# Substitutions at a nanobody interface with a Clostridium DUF3343 protein

An isoleucine on a strand near the target's C-terminus offers a binder both a greasy side chain to lean on and a backbone to hydrogen-bond with. The target is a DUF3343 domain-containing protein from Clostridium, and the binder is a nanobody. All structures and binding outcomes here are computed, and none has been measured.

Target sequence: METYENEFIIVFQSYNQAMLLYSELIKMGCKVQMVSTPCNLTKGCSQSITFSTIDIRKIIDALENNNMKVAGIYKIIKNNNYVNYIPIQRA

Starting nanobody: EVQLVESGGGLVQPGGSLRLSCVGSGRDTILLAAGWYRQAPGQEPEFLARIMLLGNTVYADSVKGRFTISRDLAKSTVYLQMDYLKPEDTAVYYCNALGVLEVEDAWGQGTQVTVSS

Numbering is sequential along each chain, not by an antibody scheme. That isoleucine is target I88. At the start, the nanobody's CDR2 lies along it and Q89, reaching helical I60 and L63. CDR1 touches target F8, R57 and I88, while CDR3 meets target F8, T53, K75 and I77.

All substitutions are in the binder. Each variant is built on and compared with the reference, the best design so far.

## I30→F/M52→F

Q: What do phenylalanines in CDR1 and CDR2 do?

A: Predicted binding is stronger, and this becomes the reference. F52 keeps methionine's contacts with target I88 and Q89 and adds R90. F30 makes no consistent contact, whereas I30 touched target R57. The broader ring at 52 is a plausible contributor, though neither substitution is isolated.

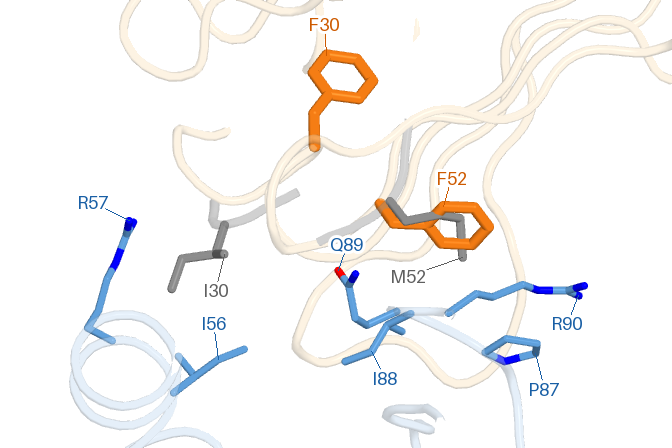
I30→F/M52→F near target R57, I88, Q89 and R90, with old side chains gray, new ones orange and target residues blue. The close-ups each come from a single predicted structure, whose polar contacts are dashed; only those that persist from model to model count as bonds in the text.

## L53→F/L54→T

Q: How do replacements for CDR2's adjacent leucines fare?

A: They weaken predicted binding. F53 retains the backbone hydrogen bond to target I88 and extends to target F51, I56 and I73. T54 gains a hydrogen bond to target Q89 but leaves I60 and L63. Uncovering those nonpolar helix residues may cost more than the ring adds.

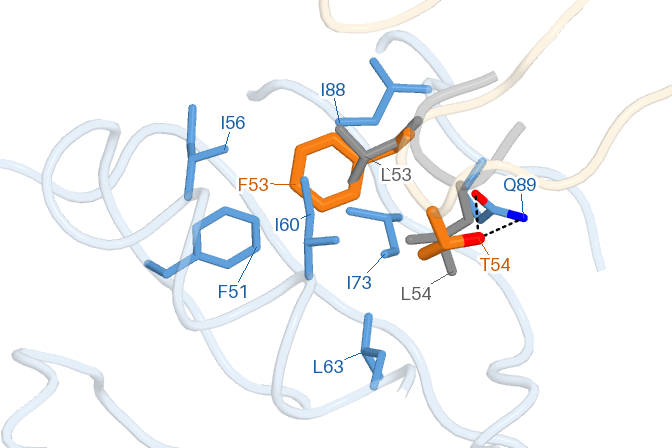
L53→F/L54→T with target F51, I56, I60, L63, I73 and Q89.

## L32→P/L54→F

Q: What about proline in CDR1 and phenylalanine in CDR2?

A: Predicted binding is much weaker. P32 holds target F8 but loses I88. F54 adds target E64 and I73, yet its backbone bond to Q89 disappears, as do CDR3's backbone bonds to target K75. Either the rigid proline or the bulky ring could be shifting the loops.

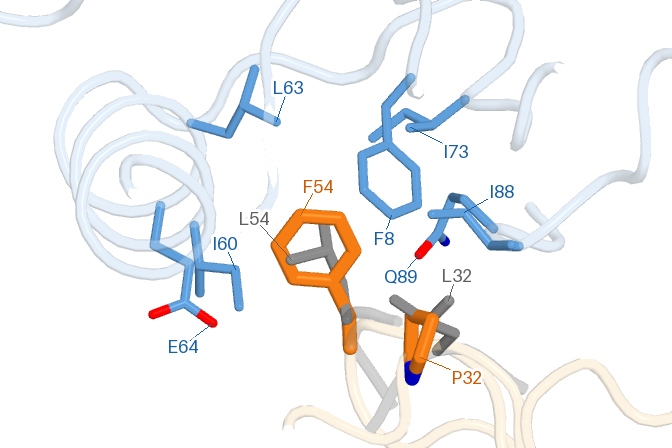
L32→P/L54→F with target F8, I60, L63, E64 and I88.

## F52→M/N56→S

Q: What if methionine returns to 52, alongside serine at 56?

A: The pair is predicted to bind more weakly. Binder S56 hydrogen-bonds to target Q89 as asparagine did. M52 picks up target P87 but gives up R90, and binder E102 loses its backbone bond to target K75. This fits a preference for a ring at 52.

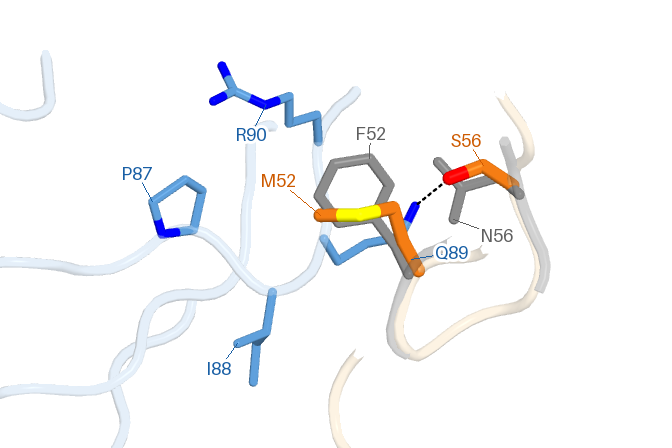
F52→M/N56→S beside target P87, I88, Q89 and R90.

## L32→I/L53→P

Q: How does the interface respond to isoleucine at 32 and proline at 53?

A: Predicted binding weakens sharply, and no reliable pose emerges. Both leucines rested on target I88, with L53 also bonding to its backbone. Proline lacks an amide hydrogen and restricts the chain, which could disturb that pairing.

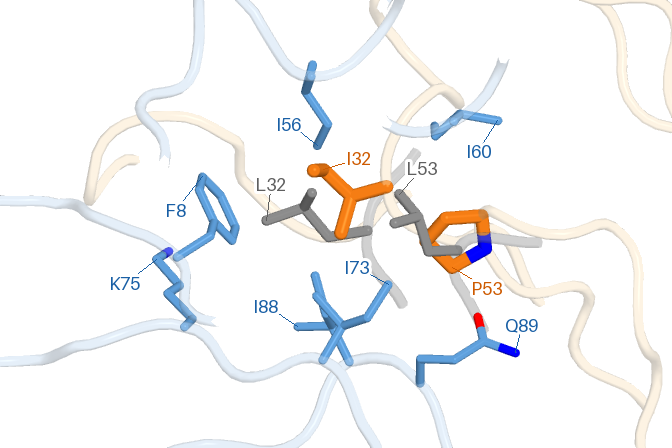
L32→I/L53→P with target F8, I60 and I88.

## L32→E/L53→V

Q: And with glutamate and valine at those positions?

A: Predicted binding is far weaker, with the nanobody's placement uncertain. Glutamate brings charge where leucine met target F8 and I88, and valine has less reach for target I60. Both are plausible costs, but neither can be checked without a dependable structure.

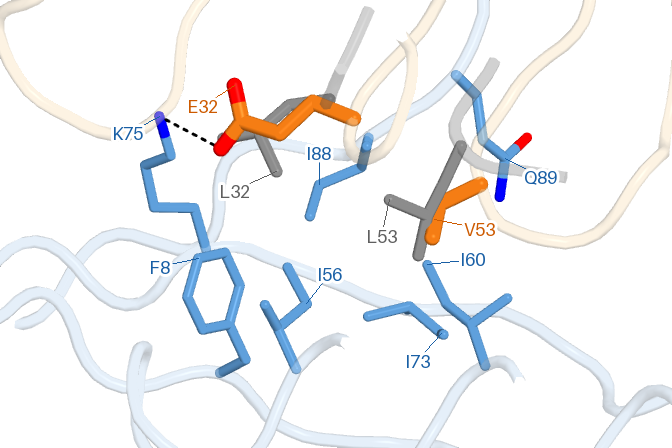
L32→E/L53→V near target F8, I60 and I88.

## A33→L/L98→A

Q: What comes of enlarging CDR1's A33 and shrinking CDR3's L98?

A: Much weaker predicted binding, without a trustworthy pose. A33 only grazed target P87, while L98 lay against target K75 and I86. Removing that leucine may cost packing or loop support, though the new one at 33 could also contribute.

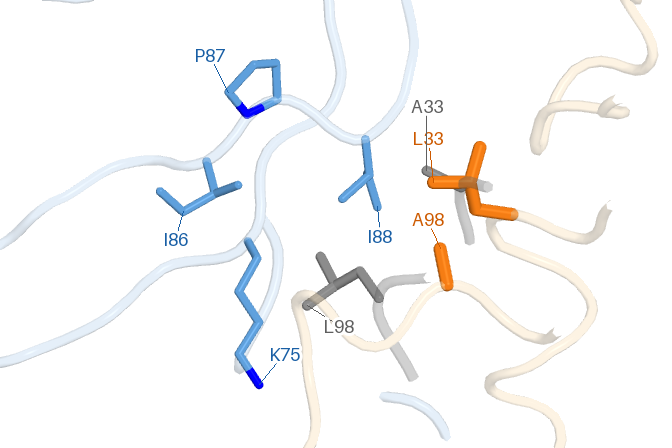
A33→L/L98→A with target K75, I86 and P87.

## L54→M/V100→L

Q: What do longer nonpolar side chains in CDR2 and CDR3 bring?

A: Stronger predicted binding, so both are carried forward. M54 preserves leucine's contacts, including the backbone bond to target Q89, and adds E64. L100 keeps target T53 and its backbone bond to K75 while reaching target F8 and I56. Both appear to cover more surface without sacrificing hydrogen bonds.

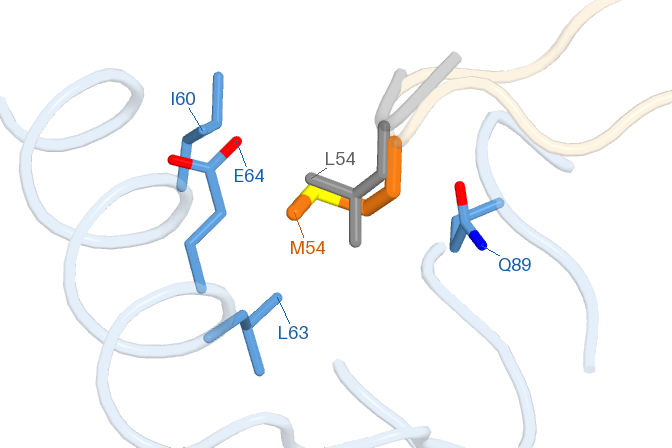
L54→M among target I60, L63, E64 and Q89.

## A33→T/V58→D

Q: What happens with threonine in CDR1 and aspartate in CDR2?

A: Predicted binding strengthens, making this the reference. T33 settles against target I88, which alanine only brushed. Where V58 had no lasting contact, D58 forms a salt bridge with target R90, and binder T57 gains a backbone bond to that arginine. Complementary charge probably helps, although the two substitutions share the result.

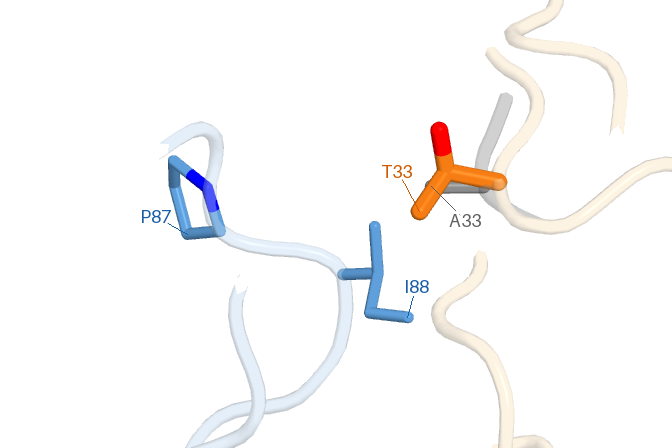
A33→T beside target P87 and I88.

## L32→A/L101→F

Q: How does a smaller residue at 32 combine with a larger one at 101?

A: Predicted binding gets weaker. A32 leaves target F8 and I56 and scarcely reaches I88. In CDR3, F101 touches only target T53, as leucine did, and neighbouring E102 loses its backbone bond to target K75. The ring apparently offers nothing to offset these losses.

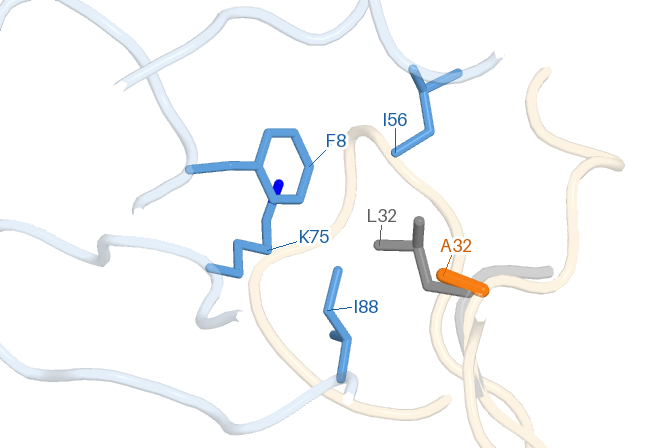
L32→A with target F8, I56 and I88.

## L32→M/L53→S

Q: What follows from methionine at 32 and serine at 53?

A: Predicted binding becomes far weaker, and the complex cannot be modelled with confidence. Methionine remains nonpolar, but serine is small and polar where L53 covered target I56, I60 and I88. That makes position 53 the likelier cause.

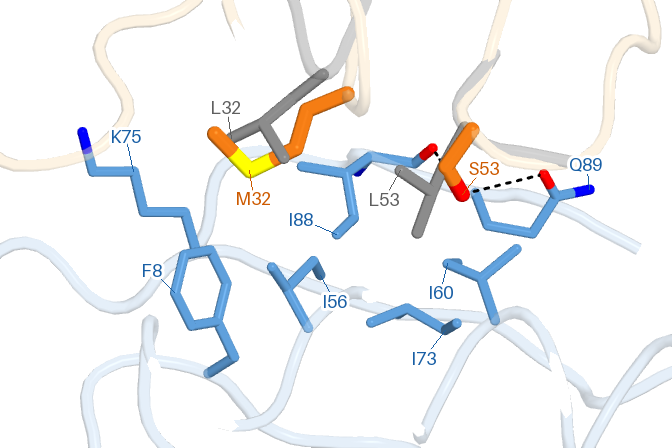
L32→M/L53→S near target F8, I56, I60 and I88.

## N56→Y/L98→E

Q: How do tyrosine in CDR2 and glutamate in CDR3 perform?

A: The variant has much weaker predicted binding. Y56 trades asparagine's hydrogen bond to target Q89 for packing against R90. E98 makes a salt bridge with target K75, which leucine only skimmed, but binder L100 loses its backbone bond to that lysine and V103 leaves target I77. The charge pair may come at the expense of CDR3's fit.

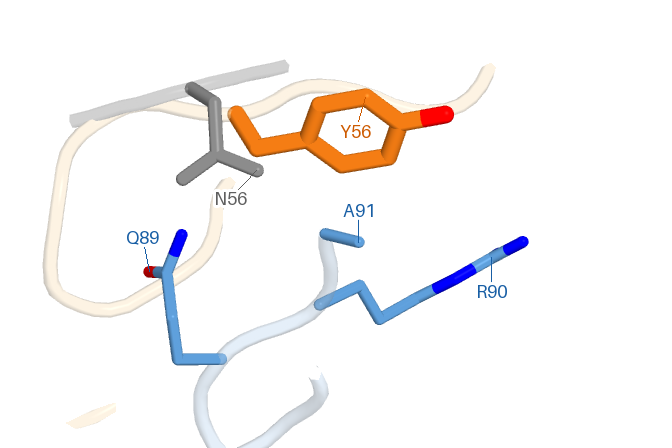
N56→Y beside target Q89, R90 and A91.

## F52→S/D58→N

Q: What is the effect of two neutral polar residues in CDR2?

A: Predicted binding is weaker. S52 hydrogen-bonds to target Q89 but loses the ring's contacts with I88 and R90. N58 forfeits the salt bridge, and binder T57's backbone bond to target R90 goes too. Releasing that arginine is a likely part of the cost.

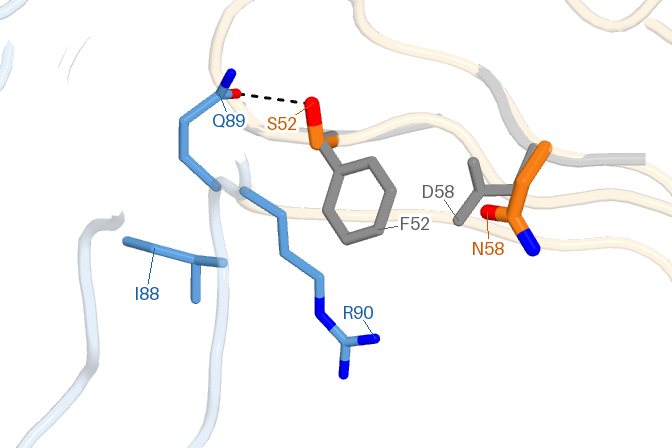
F52→S/D58→N with target I88, Q89 and R90.

## M54→E/G99→L

Q: What about glutamate in CDR2 and leucine for a CDR3 glycine?

A: Together they weaken predicted binding greatly. E54 abandons target I60, L63 and E64, bonding instead to R90's backbone, and CDR2's hydrogen bonds to target Q89 vanish. L99 gains a backbone bond to target K75. An acid seems poorly suited to a nonpolar patch bordered by another acid.

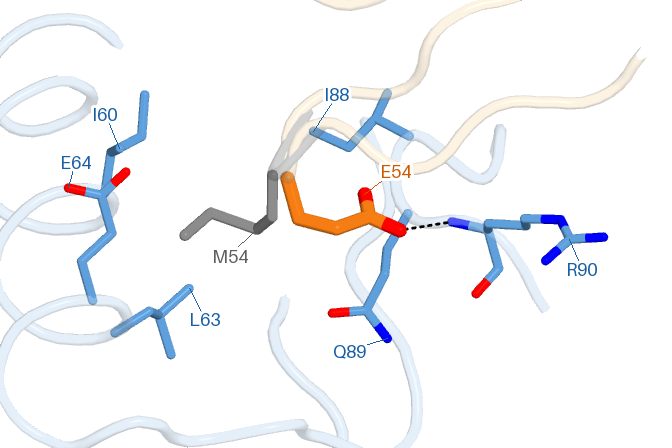
M54→E with target I60, L63, E64, Q89 and R90.

## L32→S/F52→W

Q: How does serine at 32 pair with tryptophan at 52?

A: Predicted binding is about unchanged, and the reference stays. S32 retains only target I88, while W52 adds P87 to phenylalanine's contacts. CDR1 changes its hold: F30 leaves the target helix, and binder D28 forms a salt bridge with target R57. These gains may compensate, so L32 is not indispensable.

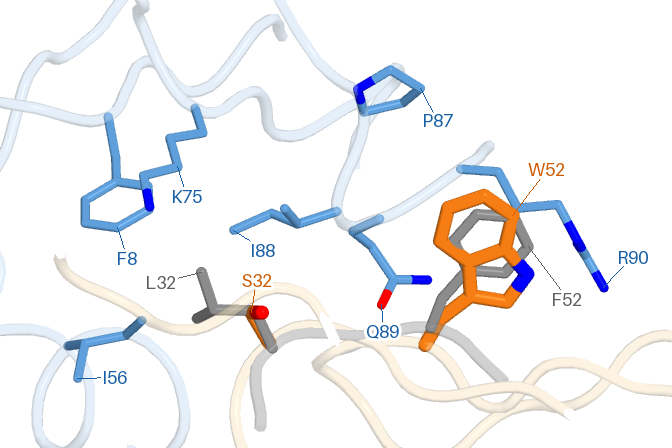
L32→S/F52→W with target F8, I56, P87, I88 and R90.

## T33→I/F52→Y

Q: What if position 33 loses a hydroxyl and 52 gains one?

A: There is little change in predicted binding, so neither is kept. I33 meets target I88 as threonine did, and Y52 matches phenylalanine on target I88, Q89 and R90. Shape seems to matter more here than either hydroxyl.

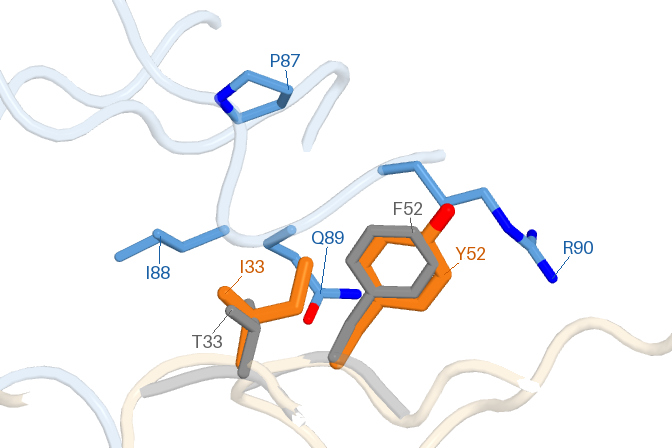
T33→I/F52→Y against target I88, Q89 and R90.

## F30→K/L53→H

Q: What do lysine in CDR1 and histidine in CDR2 do?

A: They make predicted binding far weaker and leave the pose unresolved. In this reference, F30 lies on target I56, R57 and I60. Lysine could be repelled by that arginine, while histidine brings polarity to the isoleucines L53 covered.

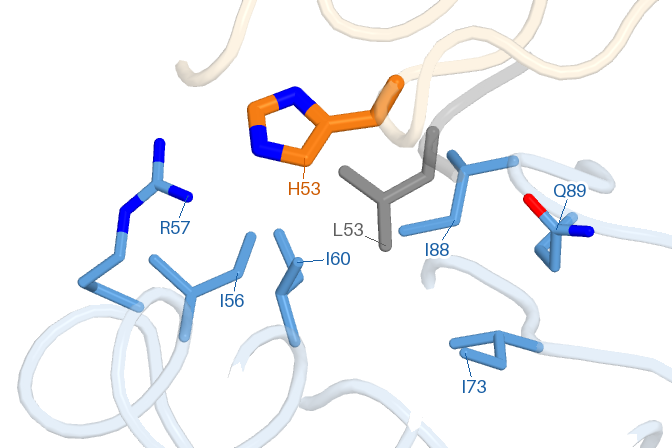
L53→H near target I56, I60 and I88.

## F30→L/G99→I

Q: How do aliphatic side chains at 30 and 99 compare?

A: Predicted binding comes out weaker. L30 keeps target I56 but loses R57 and I60, and binder L53 slips off target I56. Like glycine, I99 hardly touches target K75. Reduced helix coverage may be responsible, as may the loss of glycine's flexibility.

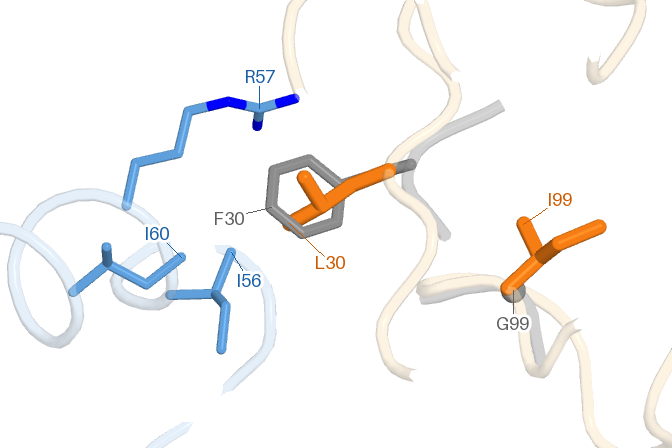
F30→L/G99→I with target I56, R57 and I60.

## The resulting design

The best design carries I30→F/A33→T/M52→F/L54→M/V58→D/V100→L. Its predicted binding is much stronger than the starting nanobody's, and its interface is modelled with confidence.

Final sequence: EVQLVESGGGLVQPGGSLRLSCVGSGRDTFLLTAGWYRQAPGQEPEFLARIFLMGNTDYADSVKGRFTISRDLAKSTVYLQMDYLKPEDTAVYYCNALGLLEVEDAWGQGTQVTVSS

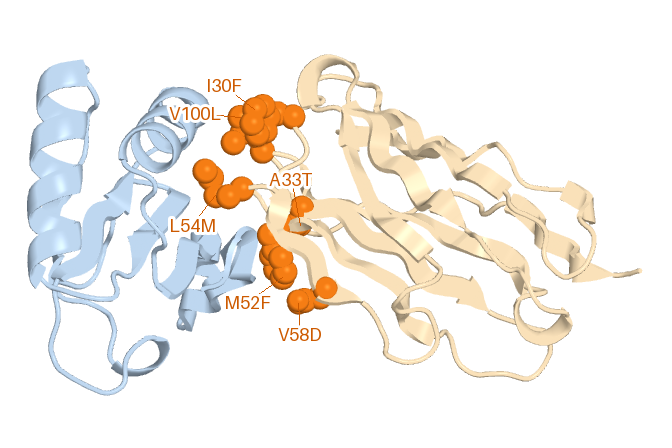
The whole final complex, with the target pale blue, the binder pale orange and side chains that differ from the start as orange spheres.

## What this target wants

The predictions favor nonpolar coverage of target F8, I56, I60, L63 and I88, framed by hydrogen bonds to target K75 and the I88–R90 strand. Because substitutions came in pairs, individual preferences remain inferences.

In the binder's CDR2, they favor an aromatic ring at 52, leucine at 53, methionine at 54, asparagine at 56 for target Q89, and aspartate at 58 for target R90. In CDR1, phenylalanine suits 30, threonine or isoleucine suits 33, and leucine suits 32, although serine is tolerated there alongside W52. In CDR3, they favor leucines at 98 and 100 with glycine between them.

They argue against replacing binder L53, since every variant that did so had weaker predicted binding, and against polar residues at 54 or proline at 32 or 53. They also discourage gaining a contact, even a salt bridge, at the price of the backbone bonds that appear to hold the loops in place.